# Mutating a minibinder against a basic site on a Chloroflexota protein

The site posed a problem of mixed chemistry: a tyrosine and a valine lay among lysine and arginine side chains, next to a run of glycines offering only backbone. A binder had to cover nonpolar surface while accommodating charged and polar groups. The target was a pyridoxamine 5'-phosphate oxidase putative domain-containing protein from a Chloroflexota bacterium. All structures and binding effects described here were predicted, not measured.

Target sequence: MTDTVRPLPAAFLDALQGQEEVLVSSREPGRTGTVPVWFAVGPPGVVYLFVESYSKKAVRWRRDPWVRLHVRGGPTVEGLARVVEGEGLAAVAPLIVERWDMAGATTVEALHRMVDGGGRVVMRVEAAAPPG

Starting minibinder: GLSFDELDEDDKIIILIMIETARKNAPDYANAKYTVKIVKEPKEEGSPFGATKTELPNGDIVFEFTVEDGDDTLTATITLDASSAQ

Folding the sequences together gives this model.
């Protein structure tokens, strides 16, 4: 598996401008388990999600990283959810805090405590590798 | 309540993560024995979601986690046993 993070389509990223939430789905047979989730966009053009580690979608992503993102009234993309940890988390933590300071992660240190405490996880949604 | 063995695989993982979270948030009880009570009920308007931590008079620590599970809520009450804490 390469370390290359693949950006989401530019048209989708443009549609996210001005939106506070994106509609998020995980692979779930027989259900339309789409929920609105606060998000941040960061380099190189990916979506970051800050979700409870014991939520259904976070648990499903541990075995099946498929994710669908949909802008209400706008475009849809499919991608792969990856856990962000270590130096990767440190690099994006300020971006996340700036976006969700009213939701309880008001400082980088608080965000790290929430992740280290096991109750929250940061996910990165990136484009899948092209087939060939 | 539901037994752990009756849960589907995703719900089992959810419960295990809740237990691990409880232990991390009560470090003096990291090796304590615990009990878990699991309840799944139809979701009601205005139901609170989240986690609480309560210390009982006997020293036990009780965590209660409530999460959305489709049209239901899944609630786990995890009690860390003070007499077994190190």
């Amino acid at each position: 598996m390469t370390d290359t993070v693949r950006p989401l389509p530019a048209a989708f990223l443009d549609a996210l401008q001005g939106q506070e939430e994106v509609l998020v789905s995980s692979r779930e047979p027989g259900r339309t388990g789409t929920v609105p989730v606060w998000f941040a966009v960061g380099p190189p053009g990916v979506v970051y999600l800050f979700v409870e580690s014991y939520s259904k979608k976070a648990v499903r992503w541990r075995r099946d990283p498929w994710v669908r993102l949909h802008v209400r009234g706008g475009p849809t993309v499919e991608g792969l959810a990856r856990v962000v940890e270590g130096e990767g988390l440190a690099a994006v933590a300020p971006l996340i805090v700036e976006r969700w300071d009213m939701a309880g992660a008001t400082t980088v240190e608080a965000l790290h405590r929430m992740v280290d405490g096991g109750g929250r996880v940061v996910m990165r949604v990136e484009a899948a590798a092209p087939p060939g | 309540g539901l037994s752990f063995d009756e849960l589907d695989e995703d719900d089992k993982i959810i419960i295990l993560i809740m237990i691990e979270t409880a232990r991390k948030n009560a470090p003096d009880y990291a090796n304590a024995k615990y009990t878990v009570k699991i309840v799944k009920e139809p979701k009601e308007e205005g139901s609170p979601f989240g986690a609480t931590k309560t210390e009982l008079p006997n020293g036990d620590i009780v965590f209660e986690f409530t999460v959305e599970d489709g049209d239901d809520t899944l609630t786990a009450t995890i009690t860390l046993d003070a007499s077994s804490a190190q």

The binder's first helix laid I13, I14, I17 and M18 across the target surface around Y54 and V59, while binder T21 and N25 hydrogen-bonded to the glycine backbone. Binder F65 and V67, in the third strand, also met target Y54, and binder aspartates paired with target K56, R60 and R63. Each mutant was compared with its parent, the best design at that point.

## N25A/E68H

Computed binding went down sharply with N25A/E68H. Binder N25 had hydrogen-bonded to the backbone of target G117, which an alanine side chain cannot do, while third-strand E68 had no stable contact. The mutant could not be placed reliably, so the lost bond remained only a possible cause.

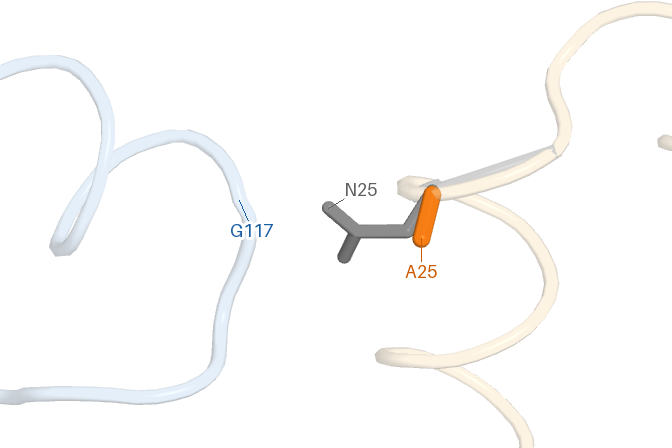
N25A near target G117, with the mutant overlaid on the parent's pose, the old side chain gray, the new one orange and the target blue. The close-ups each come from a single predicted structure, whose polar contacts are dashed; only those that persist from model to model count as bonds in the text.

## D11E/T21N

D11E/T21N brought a large fall in computed binding. In the parent helix, D11 formed a salt bridge with target K56, and T21 bonded to the backbone of target G118. Both replacements kept similar polarity but reached farther, perhaps fitting poorly; no dependable complex emerged to check this.

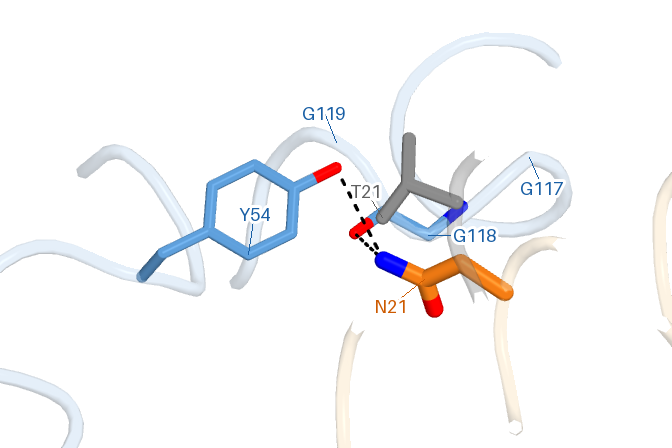
T21N beside target Y54 and G117–G119.

## I17E/T21I

With I17E/T21I, computed binding dropped steeply. Binder I17 had rested against target S53, Y54 and R62, and partly burying a carboxylate there may have been costly despite the nearby arginine. Isoleucine at binder position 21 also added bulk beside the glycines. The mutant's placement was uncertain.

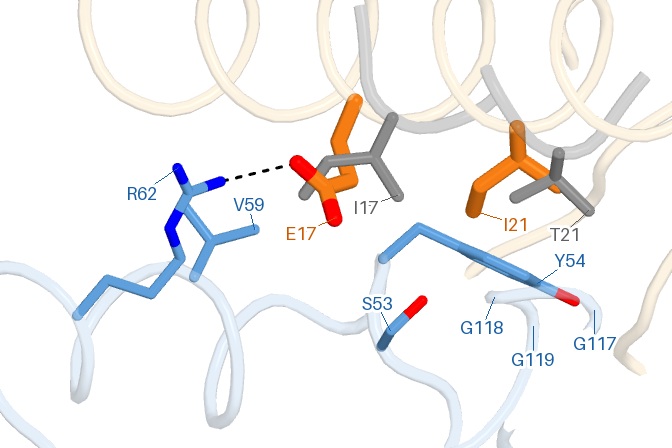
T21I and I17E with target S53, Y54, V59, R62 and G117–G119.

## K40R/V67T

Computed binding went up with K40R/V67T, which became the parent. Binder position 40, in the first strand, made no consistent contact before or after, and T67 lay against target Y54 as valine had. Threonine kept the branched shape while introducing a hydroxyl, but the contacts did not explain the gain.

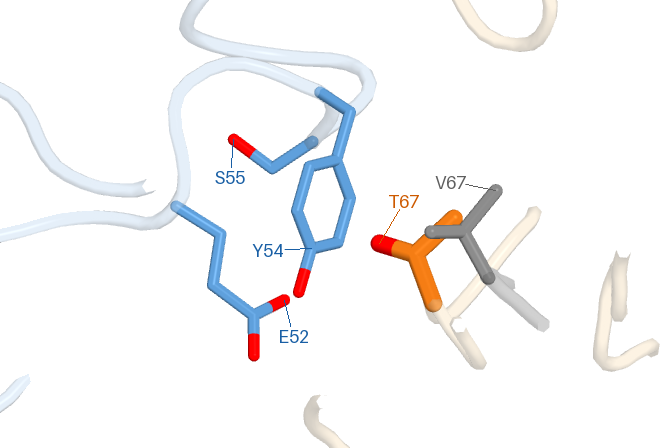
V67T with target E52, Y54 and S55.

## D8Y/D11Y

D8Y/D11Y lowered computed binding. Binder loop residue D8 had only grazed target K56, and Y8 found no steady partner. Binder Y11 touched that lysine without aspartate's salt bridge, and binder D10 lost its pairing with target R63. New hydrogen bonds to target Y54 and the D116 backbone apparently did not repay the lost charge pairing.

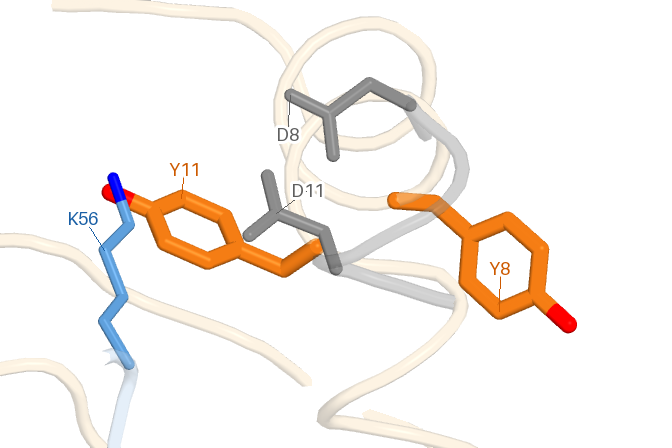
D11Y and D8Y around target K56.

## T21Q/T67F

Computed binding fell far below the parent's with T21Q/T67F. The binder's threonines had met target G118 and Y54, respectively. Larger side chains could have crowded either spot, but without a trustworthy model of the complex neither could be singled out.

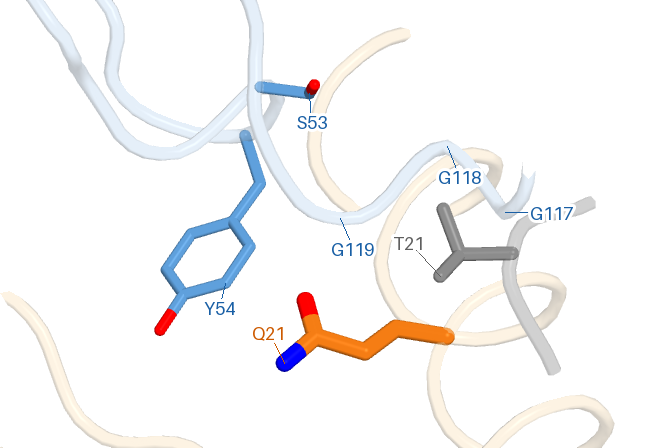
T21Q beside target S53, Y54 and G117–G119.

## I14V/I17T

I14V/I17T raised computed binding, and both helix mutations were carried forward. The smaller binder V14 retained contact with target Y54, K56 and V59. Binder T17 still lay against target S53 and Y54 but now hydrogen-bonded to R62. Elsewhere, binder D10 gained a salt bridge to target R60, and binder T67 a hydrogen bond to target E52. Trimming the isoleucines may have let polar partners align better.

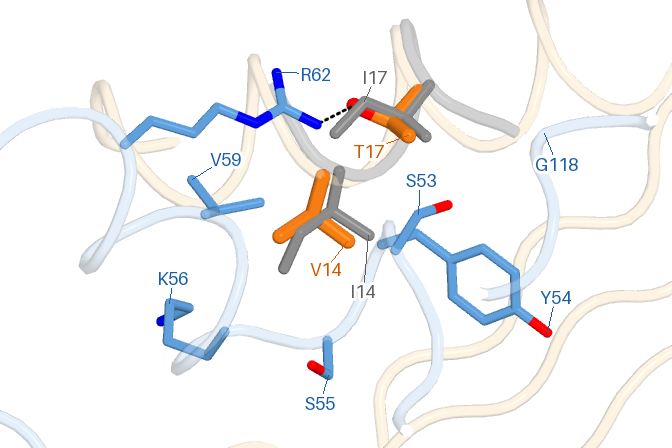
I17T and I14V with target S53–K56, V59, R62 and G118.

## V14W/N25S

A large decrease in computed binding followed V14W/N25S. Binder W14 hydrogen-bonded to the backbone of target Y54, but binder T17 left target S53 and Y54, and binder I13 left target V59, suggesting that the indole displaced the helix. The shorter binder S25 also lost asparagine's bond to target G117.

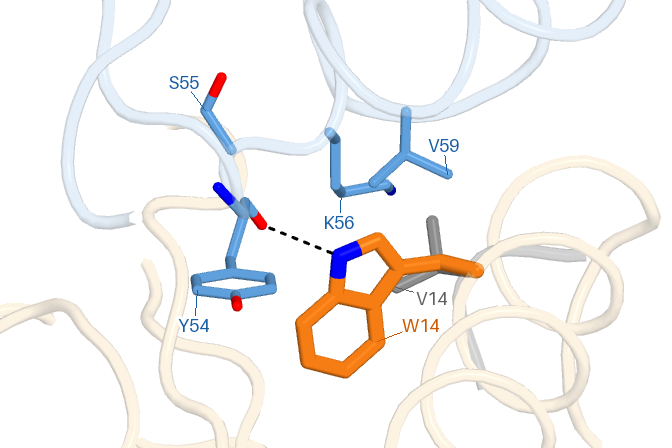
V14W with target Y54, S55, K56 and V59, the parent binder overlaid on the mutant's pose.

## M18Q/E68M

M18Q/E68M sent computed binding far down. In the parent, M18 touched target Y54, while E68 now contacted target V35 and paired with target K57. Putting an amide against the ring and removing the charge were both plausible costs, although no reliable arrangement was predicted.

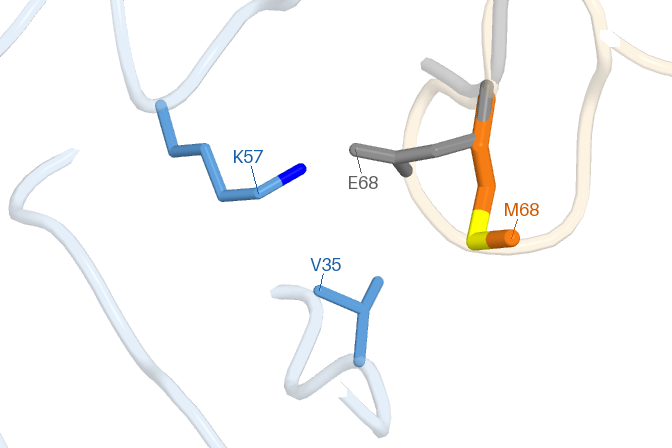
E68M beside target V35 and K57.

## V14F/F65S

Computed binding declined steeply for V14F/F65S. Binder V14 and F65 had both touched target Y54, from helix and strand respectively. The mutant's position was unresolved, but a ring at 14 may have crowded the tyrosine while serine at 65 withdrew its aromatic neighbor.

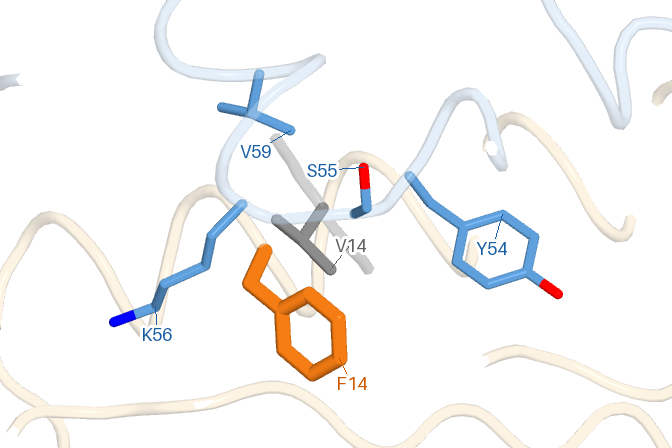
V14F among target Y54, S55, K56 and V59.

## V14L/M18V

V14L/M18V took computed binding down by a wide margin. Binder L14 kept contact with target K56 but lost Y54 and V59, whereas binder V18 still reached target Y54. The bond from binder T67 to target E52 also disappeared. Both replacements were hydrophobic, which pointed to shape as the difficulty.

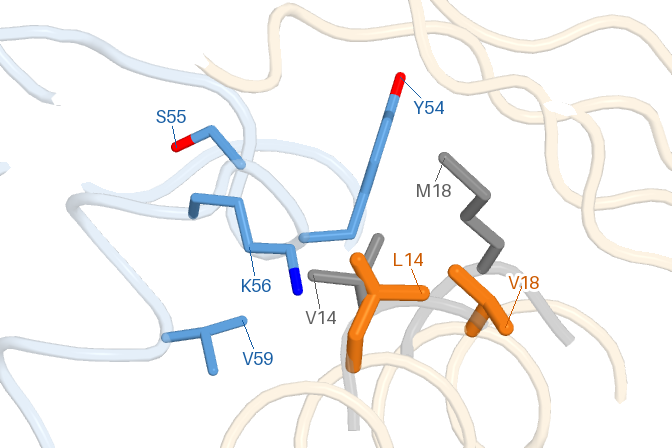
V14L and M18V with target Y54, S55, K56 and V59.

## D10Q/A51W

Computed binding went down with D10Q/A51W. Binder D10 had bridged to target R60 and R63 while lying near the like-charged target E28; neutral Q10 touched only that glutamate. Second-strand binder W51 made fuller contact with target Y54 than alanine had. The salt bridges seemed worth more than the added packing and relieved repulsion.

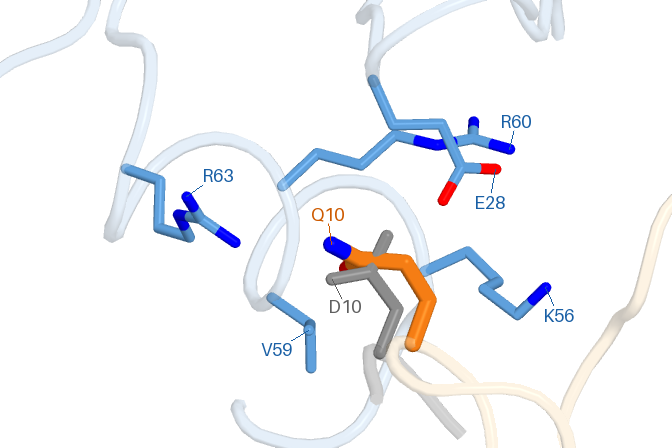
D10Q among target E28, K56, V59, R60 and R63.

## I13E/Y34E

With I13E/Y34E, computed binding rose, and this mutant became the parent. Binder E13 preserved isoleucine's contact with target V59 and added salt bridges to target R62 and R63. Glutamate suited this border, offering methylenes to the valine and charge to the arginines. First-strand binder position 34 had no lasting contact either way, making I13E the likelier contributor, though it was not tested alone.

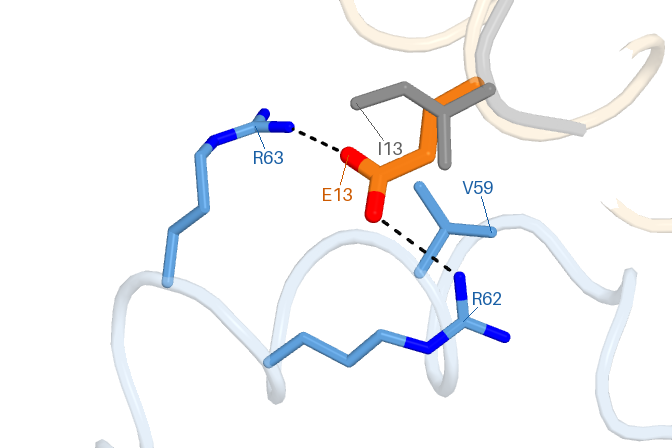
I13E with target V59, R62 and R63.

## T21F/F49D

T21F/F49D reduced computed binding. Binder F21 spread over target G117–G119 without threonine's backbone hydrogen bond, while binder loop position 49 only brushed target E52 before and after. The ring may have been too bulky, or the new aspartate unwelcome near a glutamate.

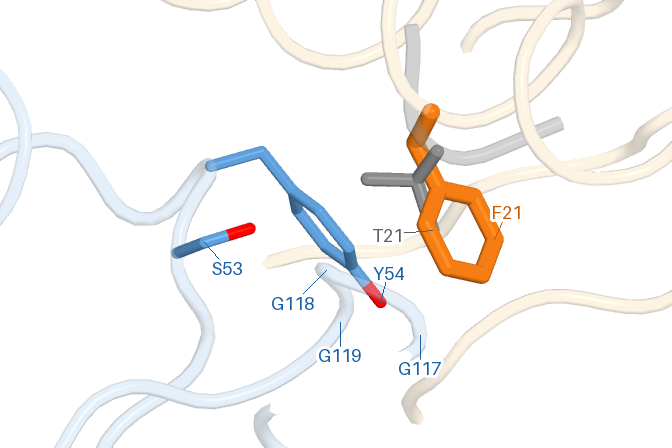
T21F beside target S53, Y54 and G117–G119.

## T21V/R40Q

Computed binding was essentially unchanged by T21V/R40Q, and the parent was retained. Binder V21 touched target G118 and G119 without a hydrogen bond. Binder Q40 removed a positive charge now lying near target R31 and K56, and binder D8 gained a salt bridge to that lysine. Either threonine's shape mattered more than its hydroxyl, or opposing effects cancelled.

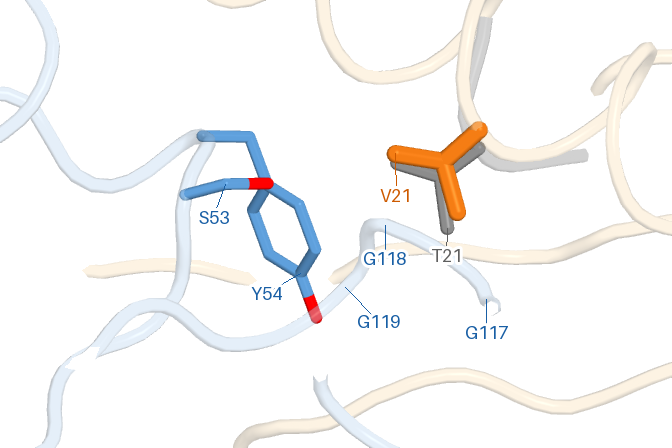
T21V near target S53, Y54 and G117–G119.

## T21F/G50S

T21F/G50S drove computed binding sharply down. Binder F21 exchanged threonine's hydrogen bond for contact with target Y54 and G117–G119. Binder S50 still skimmed target Y54 but no longer E52, and binder T67 lost its bond to that glutamate. Replacing a flexible loop glycine may have compounded the cost of the ring.

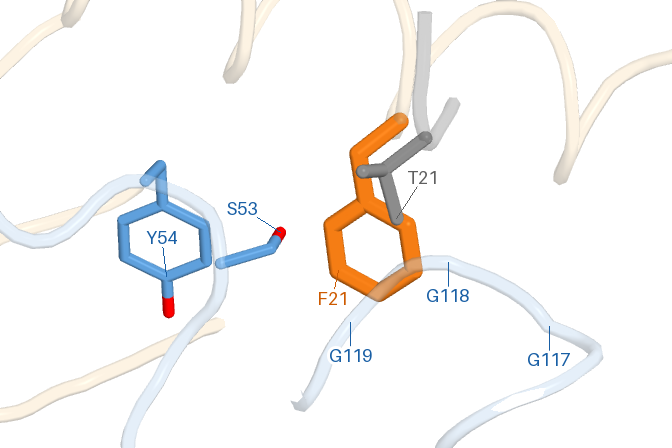
T21F with target S53, Y54 and G117–G119.

## K40R/V67T/I14V/I17T/I13E/Y34E

The best design carried these mutations, with a confidently modelled interface and computed binding far above that of the start.

Final sequence: GLSFDELDEDDKEVILTMIETARKNAPDYANAKETVKIVREPKEEGSPFGATKTELPNGDIVFEFTTEDGDDTLTATITLDASSAQ

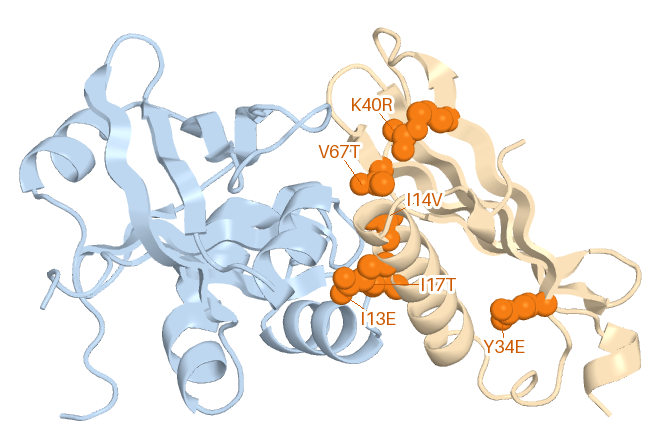
The final complex, with the target pale blue, the binder pale orange and side chains differing from the start as orange spheres.

The predictions favored compact binder residues along the helix: valine at 14 against target Y54 and V59, threonine at 17 bonding to target R62, and threonine, or possibly valine, at 21 beside the glycines. Binder M18 and F65 supplied nonpolar cover for target Y54, binder T67 combined that contact with a bond to target E52, and binder N25 held the backbone of target G117.

Around this center, the predictions favored acidic binder residues: D10 and E13 facing the target's R60, R62 and R63, and D11 and D69 facing its R31 and K56. They disfavored mutants that enlarged binder positions 14, 21 or 67, charged position 17, neutralized D10 or D11, shortened N25, or reduced the nonpolar cover on target Y54. Because mutations came in pairs, each positional preference remained an inference.